Q: The target is the WXG100 protein secretion system (Wss) protein YukD from Pseudobutyrivibrio xylanivorans.

Target sequence: MKDKMIIEFCWGDSRQDIEVPRSLTCDELIYSLNEGIGLGLDVNNPDSFSFSCDIAKGEIRGEKSLEDVGLMDGAVVRLVE

Starting antibody Fv, numbered sequentially along each chain: VH: QVQLQESGPGLVAPSQSLSITCTVSGFSLTGYAVNWVRQPPGKGLEWLGMINPNGKTFYNSALKSRLSISKDNSKSQVFLKMNSLHTDDTARYYCAREDLVYLAYWGQGTTLTVSS VL: DIVLTQSPASLSASVGETVTITCRASGNVGSIFAWYQQKQGKSPQLLVYYASTLEDGVPSRFSGSGSGTQYSLKINSLQPEDFGSYYCQHGYGHPPTFGGGTKLEIK

Computed backbone of the complex, before any changes:
């Protein structure tokens, strides 16, 4: 059984493949992307951005895990500002 | 394959300046942050600073008046500069690629000795 | 700045023993927490990230745990290759500070 997934993260004209635990929460992913890449997001104003993924079951935010929102290997996650 | 390699002067006199180059391969500096960490002989790891994909820098607050980090994305190089060296700056200096917020890949490090 | 207090600073143990290394943060780091191993003369290597997730290739005898301000690394059934130094680090904001390290020596 695989405890990790590889997703493609896209922002502006840039992209990065990232390996993350399936149990990672959406908020942990958002924090890690914001800090690690330096996106400059205002995490205290969640209406100012969103992350989209065509296969996700609802919004990518909050304490639900990436697996629970339907992300899997090869998912493409885009920053929408 | 991801690789990082530090190169620097080895020996520098006190009050002089340090310049160390981190040359990377296997990834683009437009997609990953690079951190600098040092380790004095027999001592622990000390985070120095970082540069993220968009060029923004953060520094160790105790050292920031003496540090400068920059990069050249087209040459796949990150630069660490430190002014006003003391003998206490004698250490092994590492660059490391940040995967999200964790240092997943490290260079082998380069030793700096600050001595008269 | 968040200060990480790592203990013990040094530890002697025999092959086959189980050891635990602890790290206390001066503020909540939201499980944005990692452990590194450094063997003598080598660069550090990431062992655990997000407090409890093992990096690929790390043996299952290693485990990380904790949340908030308290974190632990446990090594079950020590092997000869496990001796070296261990460092904790948080990734919550800047600066992402390291703990003081634990030197694990063979008894």
């Amino acid at each position: 059984m695989k405890d990790k997934m590889i997703i493609e993260f896209c922002w502006g004209d840039s992209r990065q493949d990232i390996e993350v635990p399936r149990s990672l929460t959406c908020d942990e992913l958002i924090y890690s992307l914001n800090e690690g890449i330096g996106l400059g997001l205002d995490v205290n104003n969640p209406d100012s951005f969103s992350f989209s993924c065509d296969i996700a079951k609802g919004e990518i935010r909050g304490e639900k895990s990436l697996e629970d929102v339907g992300l899997m290997d090869g998912a493409v996650v885009r920053l929408v500002e | 394959q991801v690789q990082l390699q530090e190169s620097g002067p080895g020996l520098v006199a006190p009050s002089q300046s340090l310049s160390i180059t981190c040359t990377v391969s296997g990834f683009s500096l437009t997609g990953y942050a690079v951190n600098w960490v040092r380790q004095p002989p027999g001592k622990g790891l000390e985070w120095l600073g970082m540069i993220n994909p968009n060029g923004k820098t953060f520094y160790n607050s105790a050292l920031k008046s003496r540090l400068s980090i920059s990069k050249d994305n087209s040459k796949s190089q990150v630069f660490l500069k430190m002014n006003s060296l003391h003998t206490d700056d004698t250490a092994r200096y590492y660059c490391a690629r940040e995967d999200l917020v964790y240092l997943a890949y490290w260079g082998q490090g380069t030793t700096l000795t600050v001595s008269s | 700045d968040i200060v990480l207090t790592q203990s013990p600073a040094s530890l002697s143990a025999s092959v086959g023993e189980t050891v635990t290394i602890t790290c206390r943060a001066s503020g909540n780091v939201g499980s944005i927490f990692a452990w590194y191993q450094q063997k003598q003369g080598k660069s550090p290597q990431l062992l655990v990230y997000y407090a409890s997730t093992l990096e690929d290739g790390v043996p299952s005898r290693f485990s990380g745990s904790g949340s908030g301000t308290q974190y632990s690394l446990k090594i079950n059934s020590l092997q000869p290759e496990d001796f070296g130094s261990y460092y904790c680090q948080h990734g919550y904001g800047h600066p992402p500070t390291f703990g003081g390290g634990t030197k694990l020596e063979i008894k």

A: All structures and effects described here are computed, with outcomes drawn from interface scores and not from experiments.

Q: The first candidate is heavy-chain T30S, in CDR-H1, where the threonine only grazes the target's W11 and S14. What happens?

A: It is level with the starting design by the score, so the start is kept. Serine still brushes W11, and the lost methyl group probably matters little at the edge of the interface.

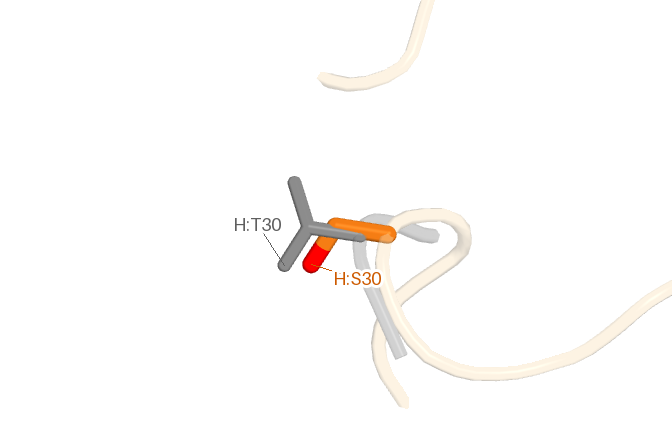
Heavy-chain T30S, with the old side chain gray and the new one orange; target residues, blue in the close-ups, are too distant to appear here. In every panel, a dashed line is a polar contact in that particular model; the text counts only contacts that most of the models share.

Q: Light-chain Y50, in CDR-L2, rests against the target's P21, L24 and S32 and hydrogen-bonds to S32. How does Y50T fare?

A: By the score it is far inferior to the start, and no reliable binding mode is predicted. Threonine retains a hydroxyl, but is probably too short to reach S32 or to cover the nonpolar P21 and L24 as the ring does.

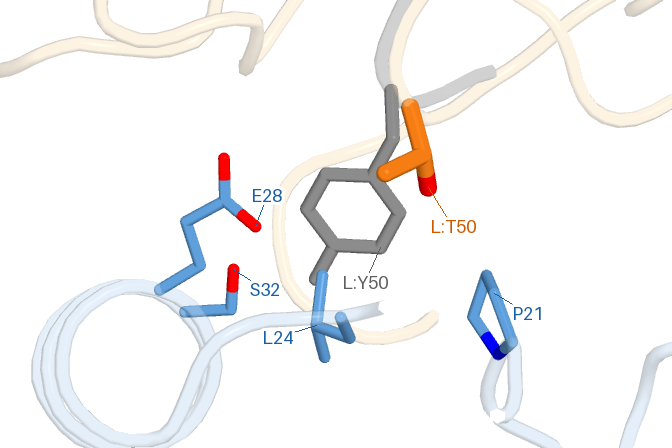
Light-chain Y50T, shown with target P21, L24, E28 and S32.

Q: What about light-chain H94Y? This CDR-L3 histidine makes only slight contact with the target's E35.

A: That candidate is inferior by the score, and its placement on the target is uncertain. So faint a contact explains little, though the larger ring may fit poorly beside E35.

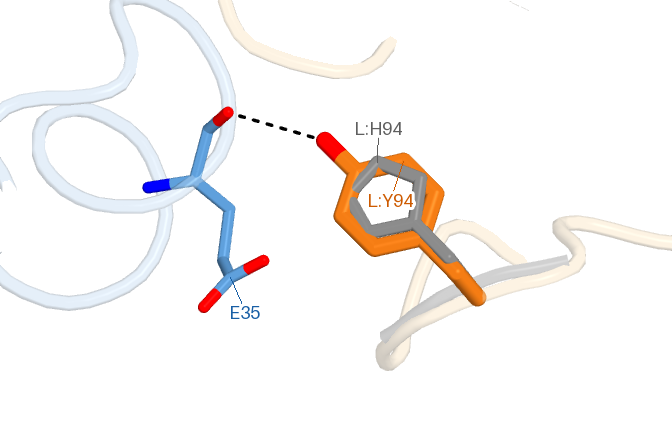
Light-chain H94Y, shown with target E35.

Q: Light-chain T53, in CDR-L2, lies against the target's K4 and P21. What does T53D do?

A: It proves far inferior by the score, with no dependable model of the complex. Aspartate might seem a natural partner for K4, but light-chain D56 already forms a salt bridge with that lysine. The mutation likely trades useful packing for a charge beside the nonpolar P21.

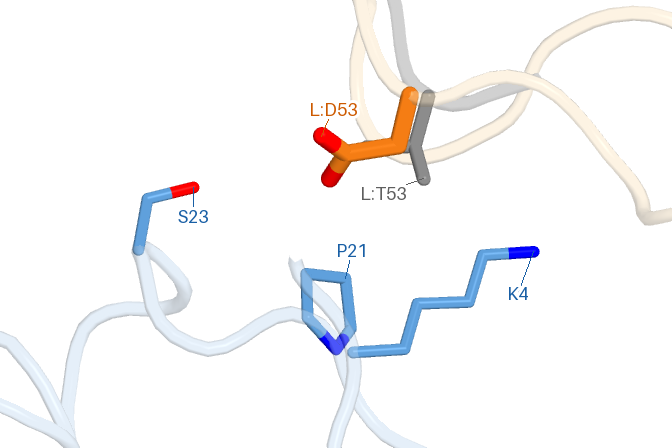
Light-chain T53D, shown with target K4, P21 and S23.

Q: Next is heavy-chain Y32D + light-chain E55D. The CDR-H1 tyrosine leans on the target's Q16, and the CDR-L2 glutamate just reaches the target's K4.

A: The pair is far inferior to the start by the score, and the prediction settles on no clear arrangement. Replacing a ring with an acid near the target's D17 could be costly, but the two mutations cannot be judged separately.

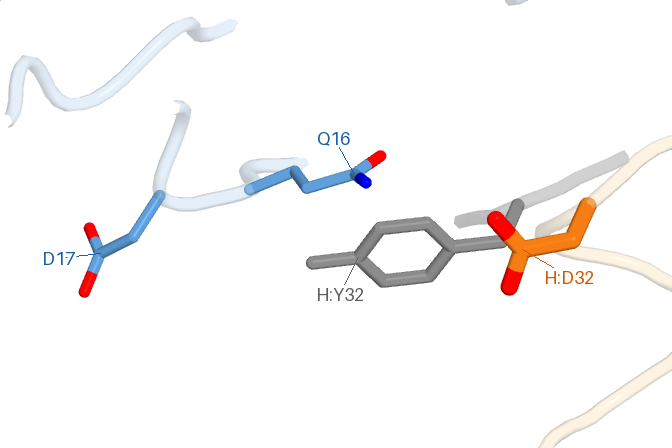
Heavy-chain Y32D, shown with target Q16 and D17.

Q: And heavy-chain P53I + L100M? P53 in CDR-H2 contacts the target's I37, while L100 in CDR-H3 nestles against the target's I18, S32 and L33.

A: The result is far inferior by the score, without a trustworthy docked structure. Both replacements are hydrophobic, so shape may be the issue. Proline restrains its loop, and branched leucine fills space differently from flexible methionine. Either change, or both, could be responsible.

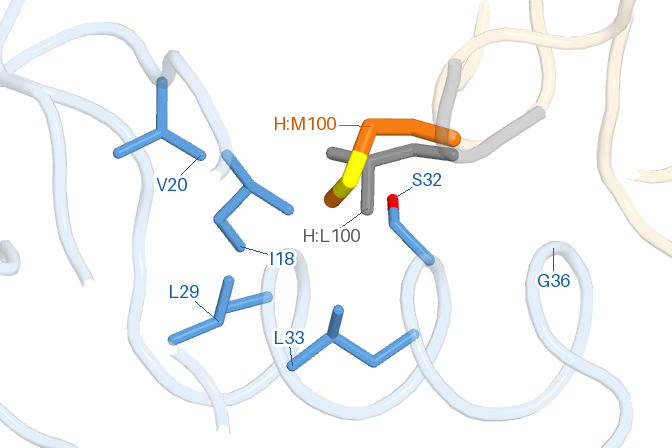
Heavy-chain L100M, shown with target I18, V20, L29, S32, L33 and G36.

Q: Consider heavy-chain Y32S + light-chain Y50P. The first tyrosine meets the target's Q16, and the second covers its P21, L24 and S32, hydrogen-bonding to the serine.

A: By the score this is far inferior, and the antibody has no well-defined position on the target. Two aromatic contacts are removed at once, and proline may also distort CDR-L2. That fits the Y50T result, but leaves the share of Y32S unknown.

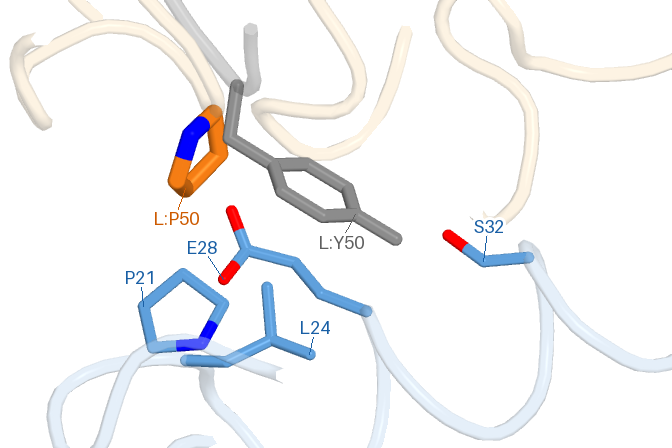
Light-chain Y50P, shown with target P21, L24, E28 and S32.

Q: How does heavy-chain Y32T do alone, replacing the ring that lies on the target's Q16?

A: It is far inferior to the start by the score, again with no credible binding mode. Since nothing else is mutated, the starting design appears to depend on this tyrosine, perhaps for the broad surface it offers to the target's strand.

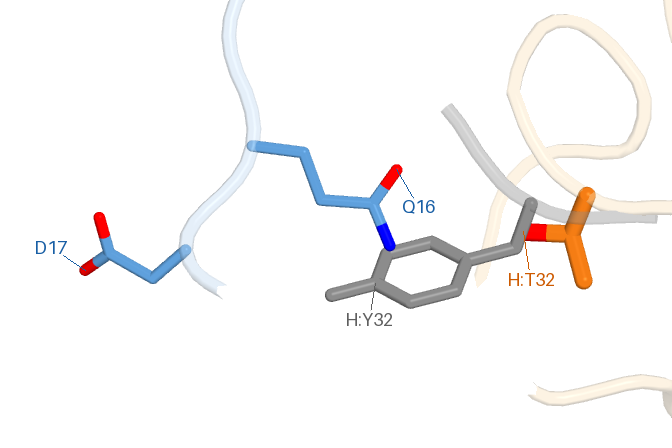
Heavy-chain Y32T, shown with target Q16 and D17.

Q: Now heavy-chain N54R + light-chain I32F. N54 in CDR-H2 hydrogen-bonds to the backbone of the target's G38, and I32 in CDR-L1 touches the target's Y31.

A: This candidate is superior by the score and becomes the best design so far, so both mutations carry forward. R54 lies along the target's L39 and hydrogen-bonds to its backbone. F32 contacts both E28 and Y31 on the target's helix, and neighboring light-chain S31 gains a hydrogen bond to E28. The larger side chains plausibly extend the interface at both sites, though neither can be credited alone.

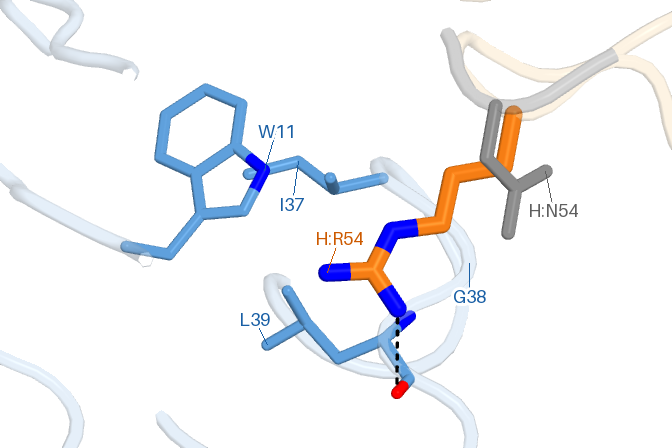
Heavy-chain N54R, shown with target W11, I37, G38 and L39.

Q: On that design, what comes of heavy-chain P53R, at the proline that sits against the target's I37?

A: It is far inferior to the best design so far by the score, and no convincing complex emerges. A long, charged side chain probably suits I37 poorly. Isoleucine here was also part of a far inferior candidate, so proline's compact, rigid shape may matter as well.

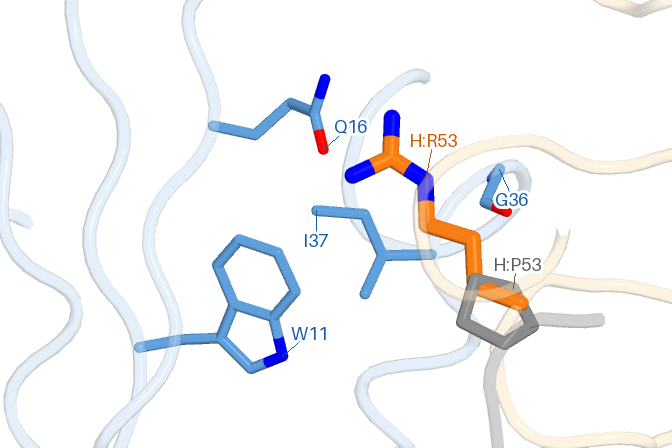
Heavy-chain P53R, shown with target W11, Q16, G36 and I37.

Q: Heavy-chain A33, in CDR-H1, makes glancing contact with the target's G36. What is the effect of A33N?

A: The score rates it far inferior, and the docking is unreliable. The old contact is too slight to account for that. One possibility is that there is little room here for a larger, polar side chain.

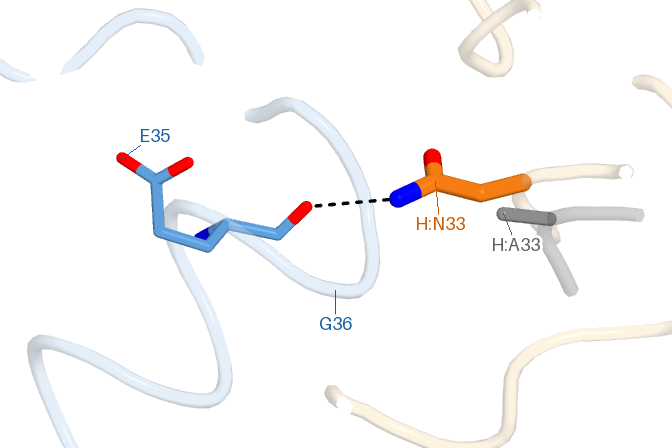
Heavy-chain A33N, shown with target E35 and G36.

Q: What about light-chain F32N + G93M? F32 covers the target's E28 and Y31, and the backbone of G93 in CDR-L3 hydrogen-bonds to that same Y31.

A: Together they are far inferior by the score, leaving the binding mode unresolved. Both alter the surroundings of Y31. Asparagine gives up the nonpolar ring, and methionine may crowd the site or bend the backbone away, but their effects are not separated.

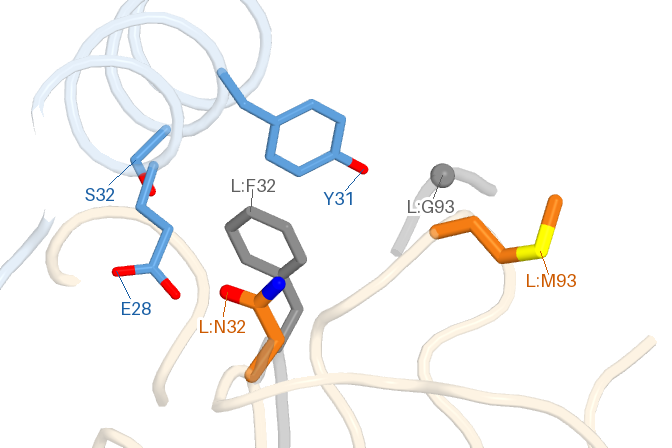
Light-chain F32N + G93M, shown with target E28, Y31 and S32.

Q: Light-chain P96, in CDR-L3, has no consistent contact with the target. How does P96R turn out?

A: It is superior by the score and is carried forward in the new best design so far. The arginine only skims the target's E35 and G36. Elsewhere, heavy-chain Y32 gains a hydrogen bond to the backbone of target D17, heavy-chain V101 settles against target E35, and light-chain Y49 hydrogen-bonds to target E19. A positive charge near the acidic E35 may help seat the whole antibody.

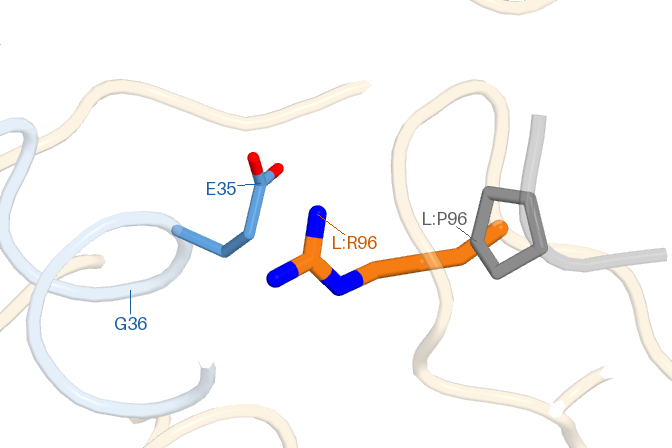
Light-chain P96R, shown with target E35 and G36.

Q: Heavy-chain N52, in CDR-H2, rests on the target's I37. What does N52D change?

A: The score is about even, so the best design so far keeps its asparagine. The similarly shaped aspartate holds the I37 contact. Light-chain R96 gains a hydrogen bond to the backbone of target E35 while light-chain Y49 loses its bond to target E19, and these shifts may cancel.

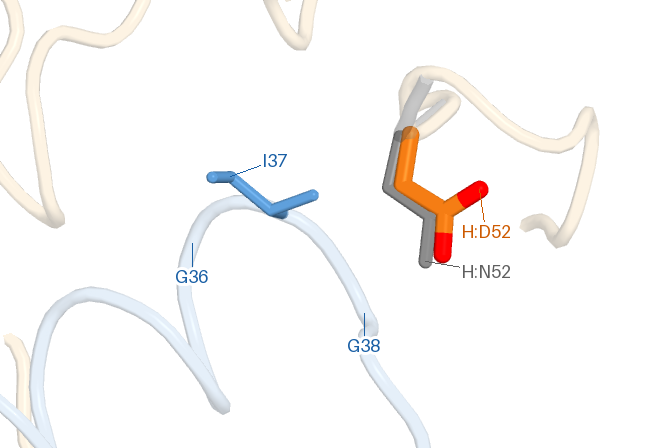
Heavy-chain N52D, shown with target G36, I37 and G38.

Q: And light-chain F32Y, adding a hydroxyl to the ring that lies over the target's E28 and Y31?

A: It is neither superior nor inferior by the score, and F32 stays. Tyrosine meets the same residues, suggesting that the ring does the work. Light-chain Y49 trades its bond to target E19 for contact with target P21, while heavy-chain V101 and light-chain Y50 lose packing against target E35 and S32, respectively.

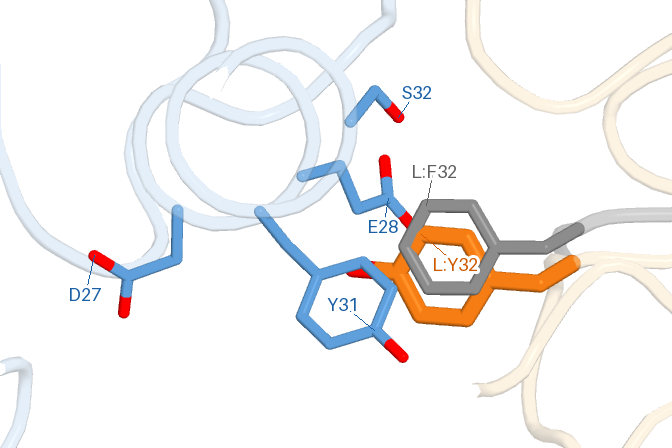
Light-chain F32Y, shown with target D27, E28, Y31 and S32.

Q: Heavy-chain Y32 now both contacts the target's Q16 and hydrogen-bonds to the backbone of its D17. How does Y32T fare in this setting?

A: By the score it is inferior to the best design so far, a smaller penalty than before. Threonine hydrogen-bonds to Q16 but no longer reaches D17. Heavy-chain L100 and V101 lose their packing on target I18 and E35, and light-chain Y49 shifts from target E19 to P21. The mutations acquired in between may cushion the loss of the ring without making up for it.

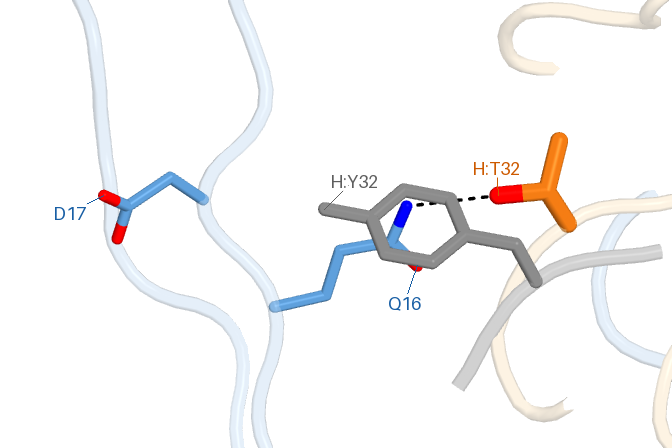
Heavy-chain Y32T, shown with target Q16 and D17.

Q: Heavy-chain E98, in CDR-H3, lightly brushes the target's G36. What happens with E98Q?

A: This one is far superior by the score, and it is kept. Glutamine itself makes only faint contact with the target's E35 and G36. However, light-chain H94 now hydrogen-bonds to E35, and heavy-chain R54 adds packing and a hydrogen bond to the backbone at target G38. Heavy-chain Y32 loses its bond to target D17, and heavy-chain N52 and L100 slip off target I37 and I18. The likely gain is electrostatic, since the amide keeps glutamate's size while removing a negative charge near E35.

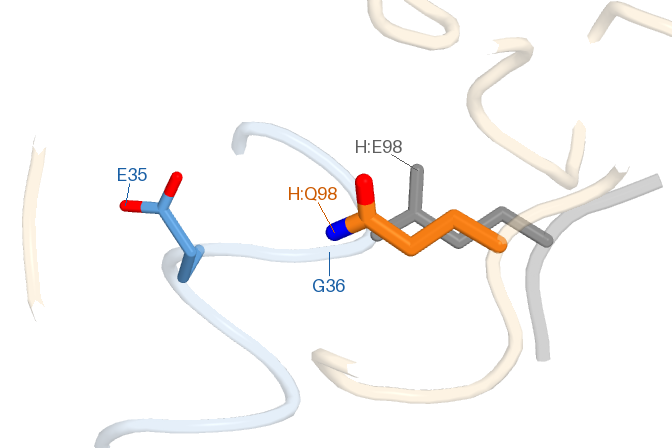
Heavy-chain E98Q, shown with target E35 and G36.

Q: Which design is best overall?

A: It is the one with heavy-chain N54R + E98Q and light-chain I32F + P96R. It is far superior to the start by the score, and its interface is predicted with confidence, including a salt bridge from light-chain R96 to target E35.

Final sequence: VH: QVQLQESGPGLVAPSQSLSITCTVSGFSLTGYAVNWVRQPPGKGLEWLGMINPRGKTFYNSALKSRLSISKDNSKSQVFLKMNSLHTDDTARYYCARQDLVYLAYWGQGTTLTVSS VL: DIVLTQSPASLSASVGETVTITCRASGNVGSFFAWYQQKQGKSPQLLVYYASTLEDGVPSRFSGSGSGTQYSLKINSLQPEDFGSYYCQHGYGHPRTFGGGTKLEIK

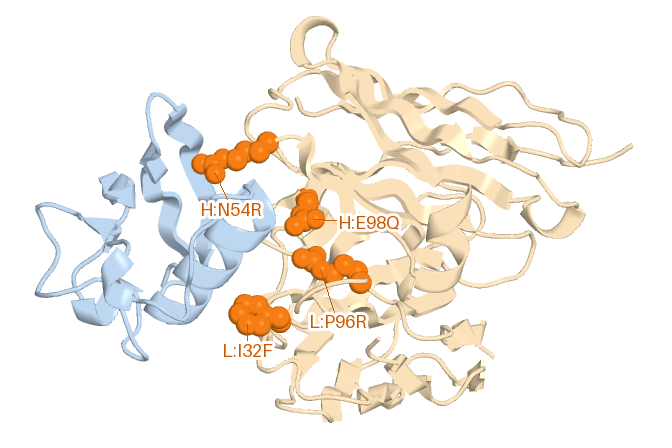
The whole final complex, with the target pale blue, the antibody pale orange and the side chains that differ from the start as orange spheres.

Q: What does this target want from a binder?

A: Around the target's E35, the predictions favor positive or neutral polar partners: arginine at light-chain 96, histidine at light-chain 94 and glutamine in place of the acid at heavy-chain 98.

They also favor aromatic rings. Light-chain Y50 serves the target's P21, L24 and S32, heavy-chain Y32 serves its Q16, and phenylalanine or tyrosine at light-chain 32 covers its E28 and Y31. Heavy-chain R54 reaches the target's G38 and L39, although its benefit is seen only together with light-chain I32F. Heavy-chain P53 against target I37 and light-chain T53 against target K4 and P21 appear worth keeping, as do heavy-chain L100 and light-chain G93, on evidence from paired mutations only.

The predictions tolerate conservative swaps at heavy-chain 30 and 52. They disfavor shrinking the aromatic residues, putting charges against the target's P21 or I37, and introducing asparagine at heavy-chain 33 or tyrosine at light-chain 94.